An arginine on one of the target's helices marked this binding site, offering both a positive charge and a long side chain to pack against. Beside it lay a strand with backbone groups free to pair and a patch of hydrophobic side chains. The target was a type II toxin-antitoxin system RelE/ParE family toxin from a Rubrobacteraceae bacterium, possibly a single domain of it, and the binder was a 77-residue minibinder.

Target sequence: MGTSSPKRRLFVNRAGVESLLELPKNIQRQALRKMGTVEAAPESAGYPLRKPLQGFRGIHSGRYRIIWRLLTLAEGEVAAEVVYVGIRSEGAQRDAYAELQKHFNALDL

Starting binder sequence: SLLKAFKKVKKDYEKNPEKYKKGKGIENEPVENPNLESIEEFFIKNLIAKIASKQKDPEKINKAFEKFEKIIKKLEQ

The predicted pose of the binder on its target:
Amino acid sequence: MGTSSPKRRLFVNRAGVESLLELPKNIQRQALRKMGTVEAAPESAGYPLRKPLQGFRGIHSGRYRIIWRLLTLAEGEVAAEVVYVGIRSEGAQRDAYAELQKHFNALDL
Amino acid sequence: SLLKAFKKVKKDYEKNPEKYKKGKGIENEPVENPNLESIEEFFIKNLIAKIASKQKDPEKINKAFEKFEKIIKKLEQ
């Protein structure tokens, strides 16, 4: 008699994908596995971020961070939208915006 | 592999090129429950959409696809 919930939903937006792809493959795999923690409890995992990333949450694994925001789905379910994964950010919450912008522009041919 | 993703998405484009047109939002669709393959496919979808948005001549589009396929093949060696 288990309550079998459907697998929680987690999304990675374009900026999140671009930042993830800049990482070595082994780190990409580690980050994808760590997203399972975020998927299971997006509203309580990690820690809330401060300005200018107010409204976002983050979680560390070694030297990289996964940054997400909360989505409320049509059925009222809360899900995560990952917007950034990075391994070189240190001491710079404001650098997260710069990194997101840089990665967003990296697909410009 | 990124090469496998490129070939898969290229075939999808050939079957349904309107899906990749500007304003259809394919480049902004988030990836749900991601794994390495879907992340790679997302990157290729955006690459192909960008090529198709900059070039209208089907033959020049195909030549661009051939160029990027060679680059990807080399990068994965």
């Amino acid at each position: 008699m288990g309550t079998s919930s459907p697998k929680r939903r987690l999304f990675v937006n374009r900026a999140g994908v671009e930042s993830l792809l800049e990482l070595p493959k082994n780190i990409q795999r580690q980050a994808l596995r760590k997203m399972g923690t975020v998927e299971a409890a997006p509203e309580s995992a990690g820690y809330p971020l401060r300005k200018p990333l107010q409204g976002f949450r983050g979680i560390h694994s070694g030297r990289y961070r996964i940054i997400w925001r909360l989505l409320t789905l049509a059925e009222g379910e809360v899900a995560a939208e990952v917007v950034y994964v990075g391994i070189r950010s240190e001491g710079a919450q404001r650098d997260a915006y710069a990194e997101l912008q840089k990665h967003f522009n990296a697909l410009d041919l | 592999s990124l090469l496998k993703a490129f070939k898969k998405v290229k075939k999808d484009y050939e079957k349904n090129p309107e899906k990749y047109k500007k304003g259809k939002g394919i480049e902004n669709e988030p990836v749900e429950n991601p794994n390495l393959e879907s992340i790679e496919e997302f990157f290729i979808k955006n690459l192909i959409a960008k090529i198709a948005s900059k070039q209208k001549d089907p033959e020049k589009i195909n030549k661009a696809f051939e160029k990027f396929e060679k680059i990807i093949k080399k990068l994965e060696q």

All structures and effects on binding were computed, not measured, with each verdict reflecting how a structure prediction model judged the interface.

At the start, binder residues 30 to 34 formed a loop along the target strand from Arg9 to Val12. The binder's fourth helix lay against target Arg14, Val17, Leu20, Leu21 and Lys25. Each mutant was made from, and compared with, the best design so far, here called the working design.

## Mutant 1: positions 30 and 42

Binder Pro30, which rested on target Phe11, went to Glu, and Phe42, which lay against target Arg14 and Val17, went to Asn. The predicted effect was negative, and the starting design stayed. The binder could not be placed reliably. Two nonpolar contacts had become polar, so lost packing at either could have been the cause.

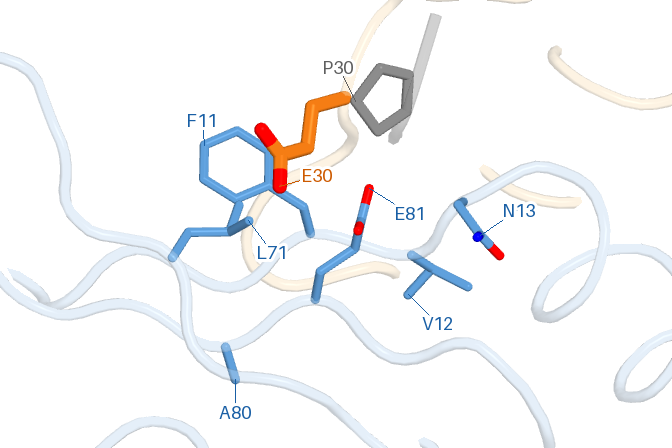
Pro30 to Glu laid onto the earlier pose, with the old side chain gray, the new one orange and target residues, including Phe11 and Asn13, blue. Here and below, any dashes link polar atoms that lie close in one sampled model; the text counts only contacts that most of the models share.

## Mutant 2: positions 32 and 33

The replacements were Glu32 to Asp and Asn33 to Glu. Glu32 had formed a salt bridge with target Arg9 and leaned on target Phe11, while Asn33 hydrogen-bonded to the backbone of target Leu10. The pair was expected to hurt and was dropped. No dependable pose emerged. Asp keeps the charge with less reach, and Glu cannot donate a side-chain hydrogen bond, so either might have loosened the loop.

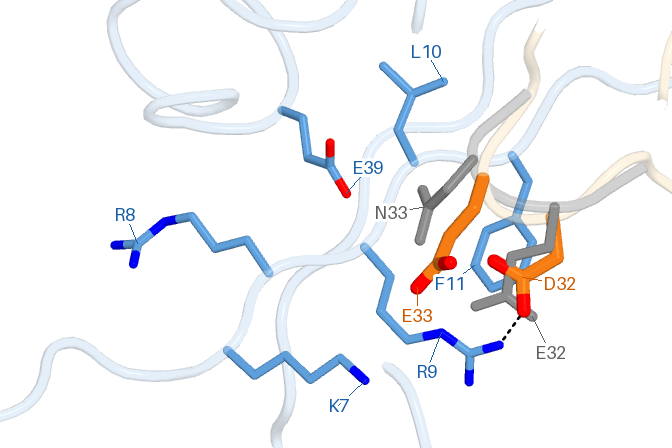
Glu32 to Asp and Asn33 to Glu, beside target Arg9, Leu10 and Phe11.

## Mutant 3: positions 27 and 40

Binder Glu27, which grazed target Arg14, changed to Trp, and Glu40, the salt-bridge partner of target Lys25, to Asp. The predicted effect was neutral, and neither was kept. Asp40 held the bridge and added a hydrogen bond to target Tyr97, while Trp27 remained peripheral. Val31 gained contact with target Val17, but Ile39 lost target Val17 and Leu20. The shorter acid apparently sufficed here.

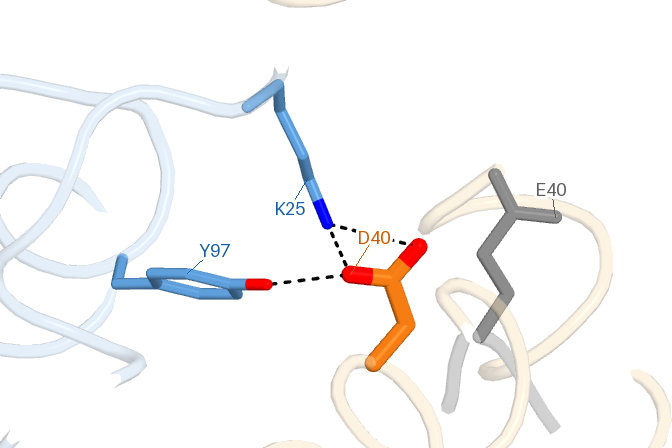
Glu40 to Asp, with target Lys25 and Tyr97.

## Mutant 4: positions 32 and 46

Glu32 to Lys reversed the charge facing target Arg9, and Asn46 to His replaced a hydrogen-bond partner of target Arg14. With a negative predicted effect, this mutant was set aside. Its placement was uncertain. Repulsion between Lys32 and the target's Arg9 was a plausible cause, though His46 could have contributed.

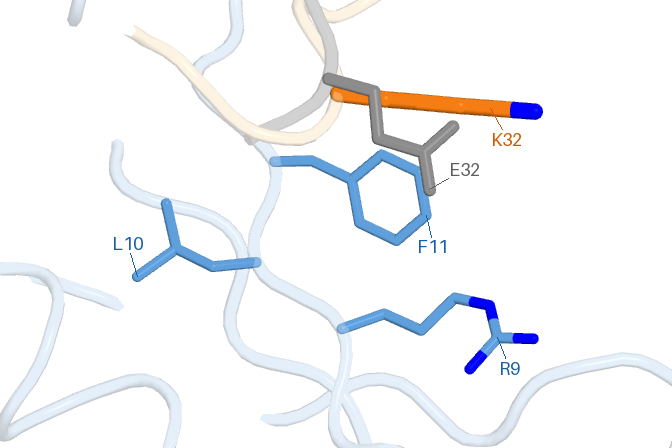
Glu32 to Lys, near target Arg9, Leu10 and Phe11.

## Mutant 5: positions 68 and 71

In the binder's fifth helix, Phe68 went to Leu and Ile71 to Asn. Neither had touched the target consistently. The change was expected to help, and both entered the working design. Leu68 now met target Leu100, Asn71 brushed target Leu100 and His103, and Lys50 gained a hydrogen bond to target Asn105. The pair may have let this helix settle against the target's C-terminal region.

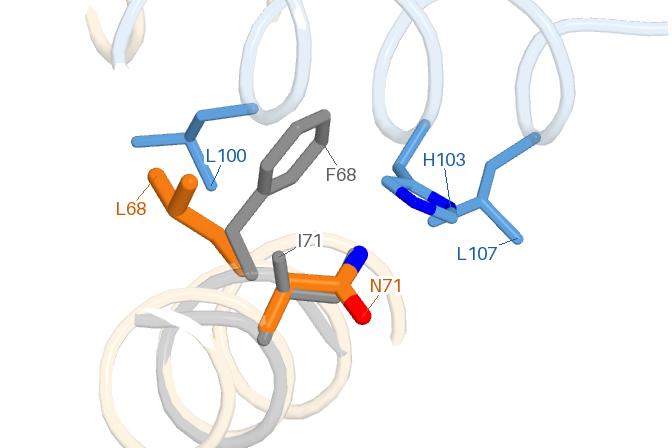
Phe68 to Leu and Ile71 to Asn, with the old binder laid onto the new pose beside target Leu100, His103 and Leu107.

## Mutant 6: positions 31 and 40

Val31, whose backbone paired with that of target Val12, changed to Leu, and Glu40, bridged to target Lys25, to Val. The predicted effect was strongly negative, so both were discarded. No reliable pose was found. Valine cannot form a salt bridge, and leucine favors an extended backbone less than valine does, so both could have mattered.

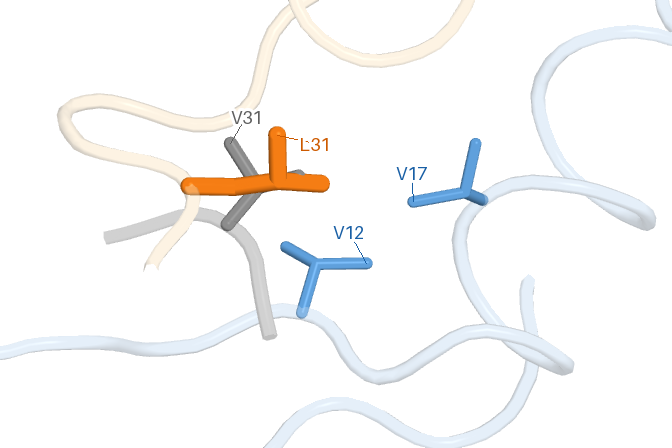
Val31 to Leu laid onto the earlier pose, with target Val12 and Val17.

## Mutant 7: positions 28 and 47

This mutant combined Asn28 to Trp with Leu47 to Asn. Asn28 had hydrogen-bonded to target Arg14, and Leu47 had rested on target Leu100. Little change in binding was predicted, and the working design stood. Neither new residue kept a stable contact. The binder shifted, losing contacts with target Ala96, Tyr97 and Asn105 as Phe43 reached target Glu18, which suggested that those C-terminal contacts were replaceable.

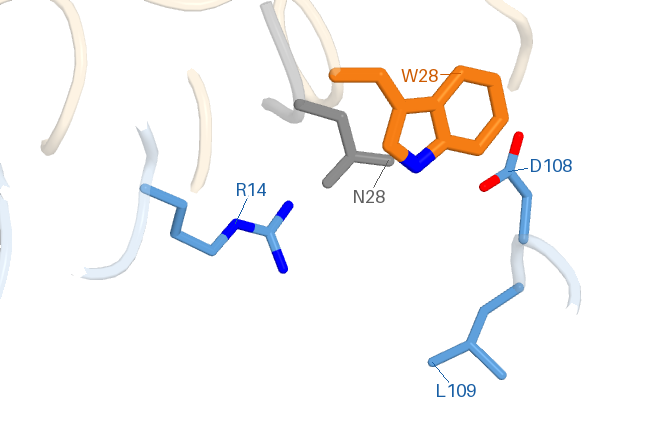
Asn28 to Trp, with target Arg14, Asp108 and Leu109.

## Mutant 8: positions 29 and 43

Glu29, a loop residue with no lasting target contact, went to Gln. Phe43, which touched target Leu21, Tyr97 and Leu100, went to Tyr. The predicted effect was positive, and both were carried forward. Tyr43 lay against target Glu18 and Leu21, while Gln29 stayed free. A ring with a polar tip may suit this boundary between nonpolar and charged surface, though removing the charge at 29 could also have counted.

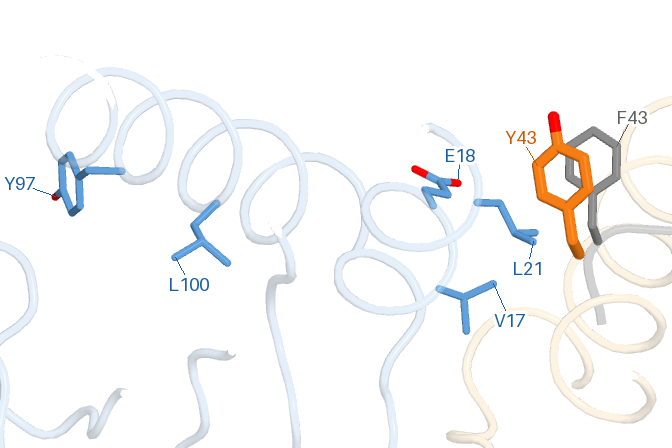
Phe43 to Tyr, among target Val17, Glu18, Leu21, Tyr97 and Leu100.

## Mutant 9: positions 33 and 42

Asn33 to Tyr altered the residue bonded to target Leu10, and Phe42 to Trp enlarged the ring on target Arg14 and Val17. Together they were expected to hurt and were not kept. Trp42 had the same partners as before. Tyr33 preserved the backbone pairing but lost the additional hydrogen bond to target Leu10. That loss, or the extra bulk at either position, might have been responsible.

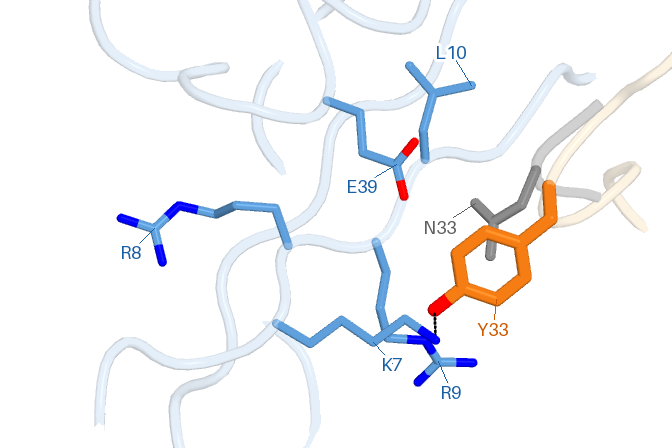
Asn33 to Tyr, near target Arg8, Arg9, Leu10 and Glu39.

## Mutant 10: positions 28 and 46

Asn28, by now without a regular target partner, changed to Tyr, and Asn46, now only skimming target Arg14, to Leu. The predicted effect was negative, leaving the working design unchanged. Leu46 packed against target Arg14 and Tyr28 found no partner. The pose shifted and Asn33 lost its extra bond to target Leu10, so disturbance of the loop may have outweighed the new packing.

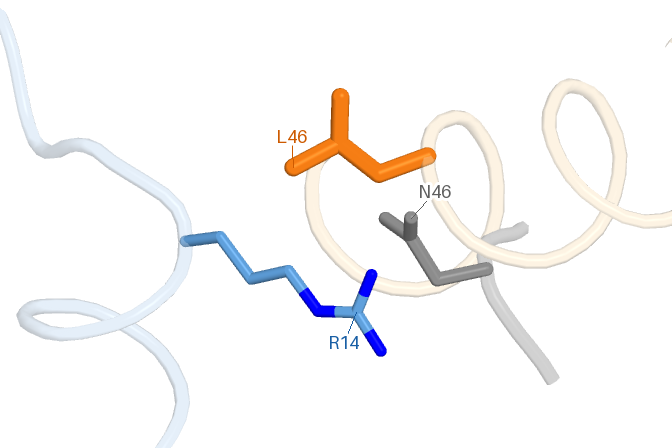
Asn46 to Leu, beside target Arg14.

## Mutant 11: positions 36 and 50

Leu36, seated against target Gln28 and Leu32, went to Tyr, and Lys50, which no longer held a target contact, to Gln. This was expected to hurt badly and was dropped. The complex could not be modelled with confidence, but a rigid ring may have fitted poorly in the space that leucine had filled.

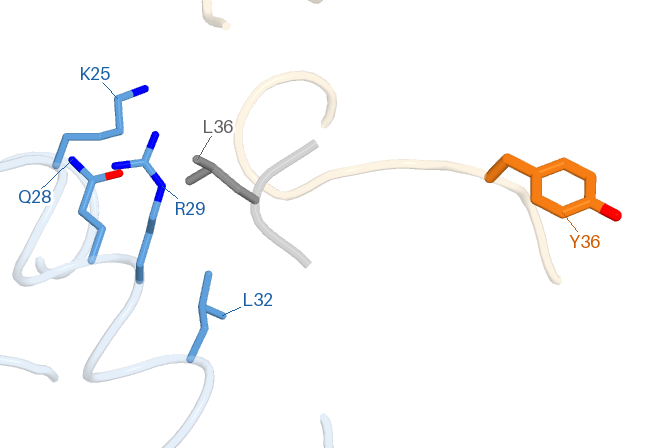
Leu36 to Tyr laid onto the earlier pose, with target Lys25, Gln28, Arg29 and Leu32.

## Mutant 12: positions 33 and 40

Asn33 to Gln lengthened the residue bonded to target Leu10, and Glu40 to Arg reversed the charge facing target Lys25. A strongly negative predicted effect ruled the pair out. The binder took a different pose, with Gln33 against target Phe11 and Asn13 and hydrogen-bonded to target Glu81. Arg40 lay on target Leu32 and bonded to its backbone. These new contacts probably could not repay the lost strand pairing and salt bridge.

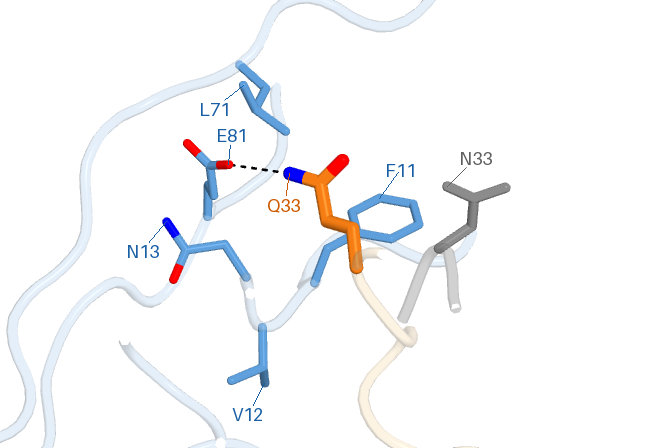
Asn33 to Gln, with the old binder laid onto the new pose near target Phe11, Asn13 and Glu81.

## Mutant 13: positions 32 and 40

Glu32 went to Gln and Glu40 to Leu, replacing the acids paired with target Arg9 and Lys25, respectively. The predicted effect was negative by a wide margin, and both acids stayed. No trustworthy pose remained. Since neither new side chain can form a salt bridge, the binder likely depended on at least one of these charge pairs.

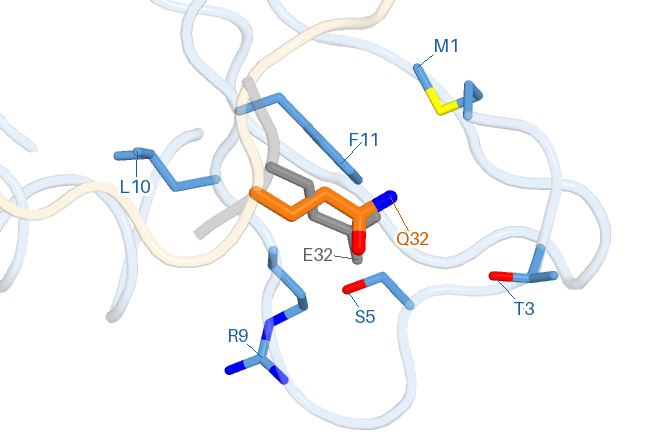
Glu32 to Gln, with target residues including Arg9, Leu10 and Phe11.

## Mutant 14: positions 35 and 46

Asn35, in light contact with target Leu32, changed to His, and Asn46, in light contact with target Arg14, to Gln. The mutant was expected to hurt greatly and was discarded. His35 still grazed target Leu32, Gln46 rested on target Arg14, and Asn33 lost its extra bond to target Leu10. These modest changes did not explain so large a drop.

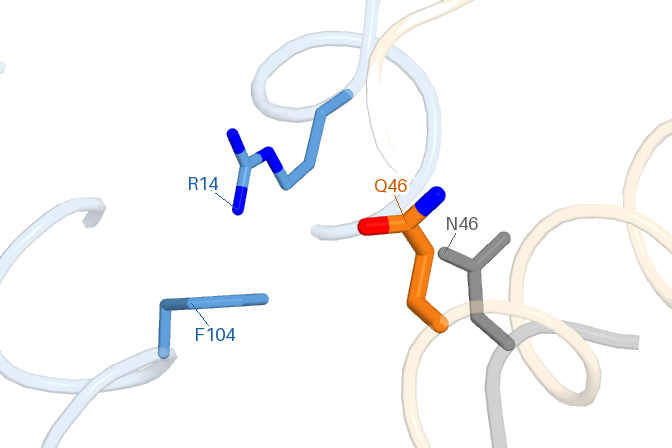
Asn46 to Gln, with target Arg14 and Phe104.

## Mutant 15: positions 23 and 46

Gly23 to Ala, at a third-helix position without steady target contact, accompanied a repeat of Asn46 to Leu at the edge of target Arg14. The predicted effect was positive, and both joined the working design. Leu46 packed against the arginine, binder Glu27 gained packing and a salt bridge with it, and Pro30 reached target Asn13. Ala23 had no partner but may have steadied the helix carrying Glu27. The contrast with mutant 10 showed how much the accompanying replacement could matter.

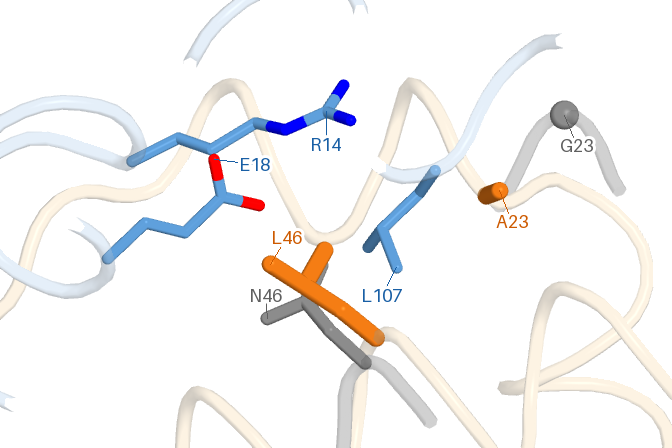
Asn46 to Leu and Gly23 to Ala, with target Arg14, Glu18 and Leu107.

## Mutant 16: positions 31 and 36

Val31, backbone-paired with target Val12, went to Ile. Leu36, now against target Gln28, Arg29 and Leu32, went to Gln. These replacements were expected to hurt severely, and neither was retained. The pose was unresolved. A polar amide probably suited the target's Leu32 poorly, although the larger Ile31 might also have crowded the loop.

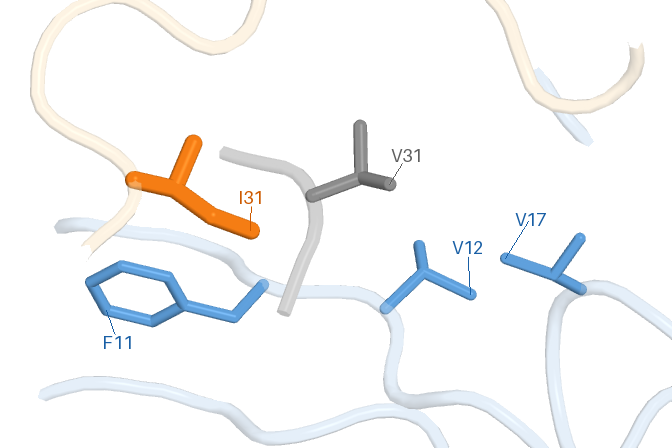
Val31 to Ile laid onto the earlier pose, with target Phe11, Val12 and Val17.

## Mutant 17: positions 7 and 47

Binder Lys7, in the first helix, changed to Glu, and Leu47 to Ile. Neither had a persistent target contact at this stage. The predicted effect was strongly negative, and the working design stood. No convincing pose was obtained, and the earlier contacts offered no explanation. An effect on the binder's own fold was one possibility.

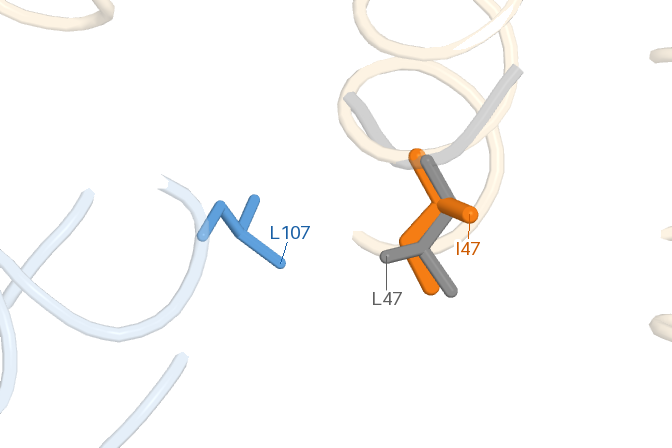
Leu47 to Ile laid onto the earlier pose, near target Leu107.

## Mutant 18: positions 46 and 47

Leu46, which lay on target Arg14, went to Phe, and Leu47, still without a partner, to Gln. The pair was expected to help and was adopted. Phe46 packed against target Arg14, Gln47 brushed target Glu18, and binder Glu76 gained a salt bridge with target Lys25. An aromatic ring can interact favorably with arginine's flat, charged end, which may have contributed, although Gln47 could share the credit.

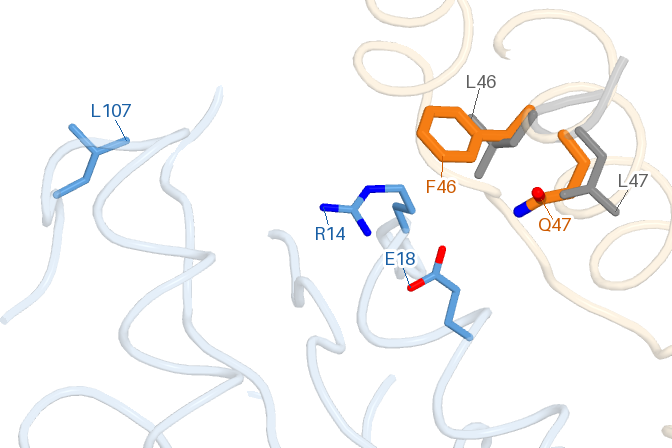
Leu46 to Phe and Leu47 to Gln, with target Arg14, Glu18 and Leu107.

## The resulting design

Mutant 18 was the best design overall, with a confidently modelled interface and predicted binding far better than at the start. It carried Gly23 to Ala, Glu29 to Gln, Phe43 to Tyr, Asn46 to Phe, Leu47 to Gln, Phe68 to Leu and Ile71 to Asn.

Final binder sequence: SLLKAFKKVKKDYEKNPEKYKKAKGIENQPVENPNLESIEEFYIKFQIAKIASKQKDPEKINKAFEKLEKNIKKLEQ

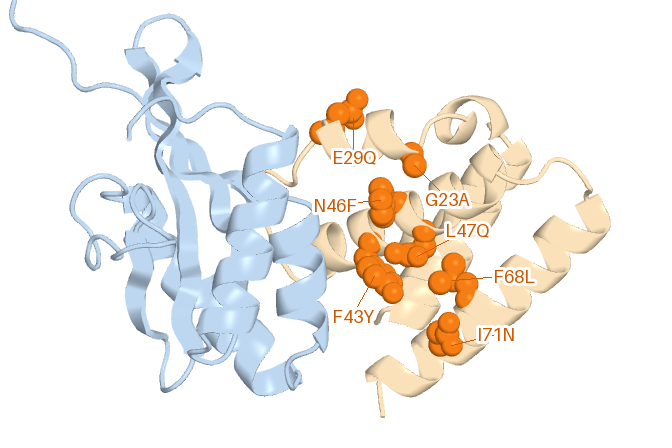
The whole final complex, with the target pale blue, the binder pale orange and side chains that differ from the start as orange spheres.

## What this target wants from a binder

The predictions favored a loop that pairs its backbone with target Val12 and Leu10 through binder Val31 and Asn33, flanked by Pro30 on target Phe11 and Pro34 on target Leu10, Val12 and Leu32. The extra hydrogen bond from Asn33 was absent from the final model, so it appeared dispensable. They also favored acids opposite the target's basic residues: Glu32 for Arg9, Glu27 for Arg14, and Glu or Asp at 40, joined by Glu76, for Lys25.

Along the fourth helix, the preferred face was nonpolar and aromatic. Leu36 covered target Leu32, Ile39 filled the patch around target Val17, Leu20 and Leu21, Tyr43 met target Glu18 and Leu21, and Phe42 and Phe46 both lay against target Arg14.

Because replacements came in pairs, each warning is an inference. The predictions argued against removing or reversing the charge at binder positions 32 and 40, enlarging Val31 or Asn33, putting a ring or an amide at 36, and making 30 or 42 polar.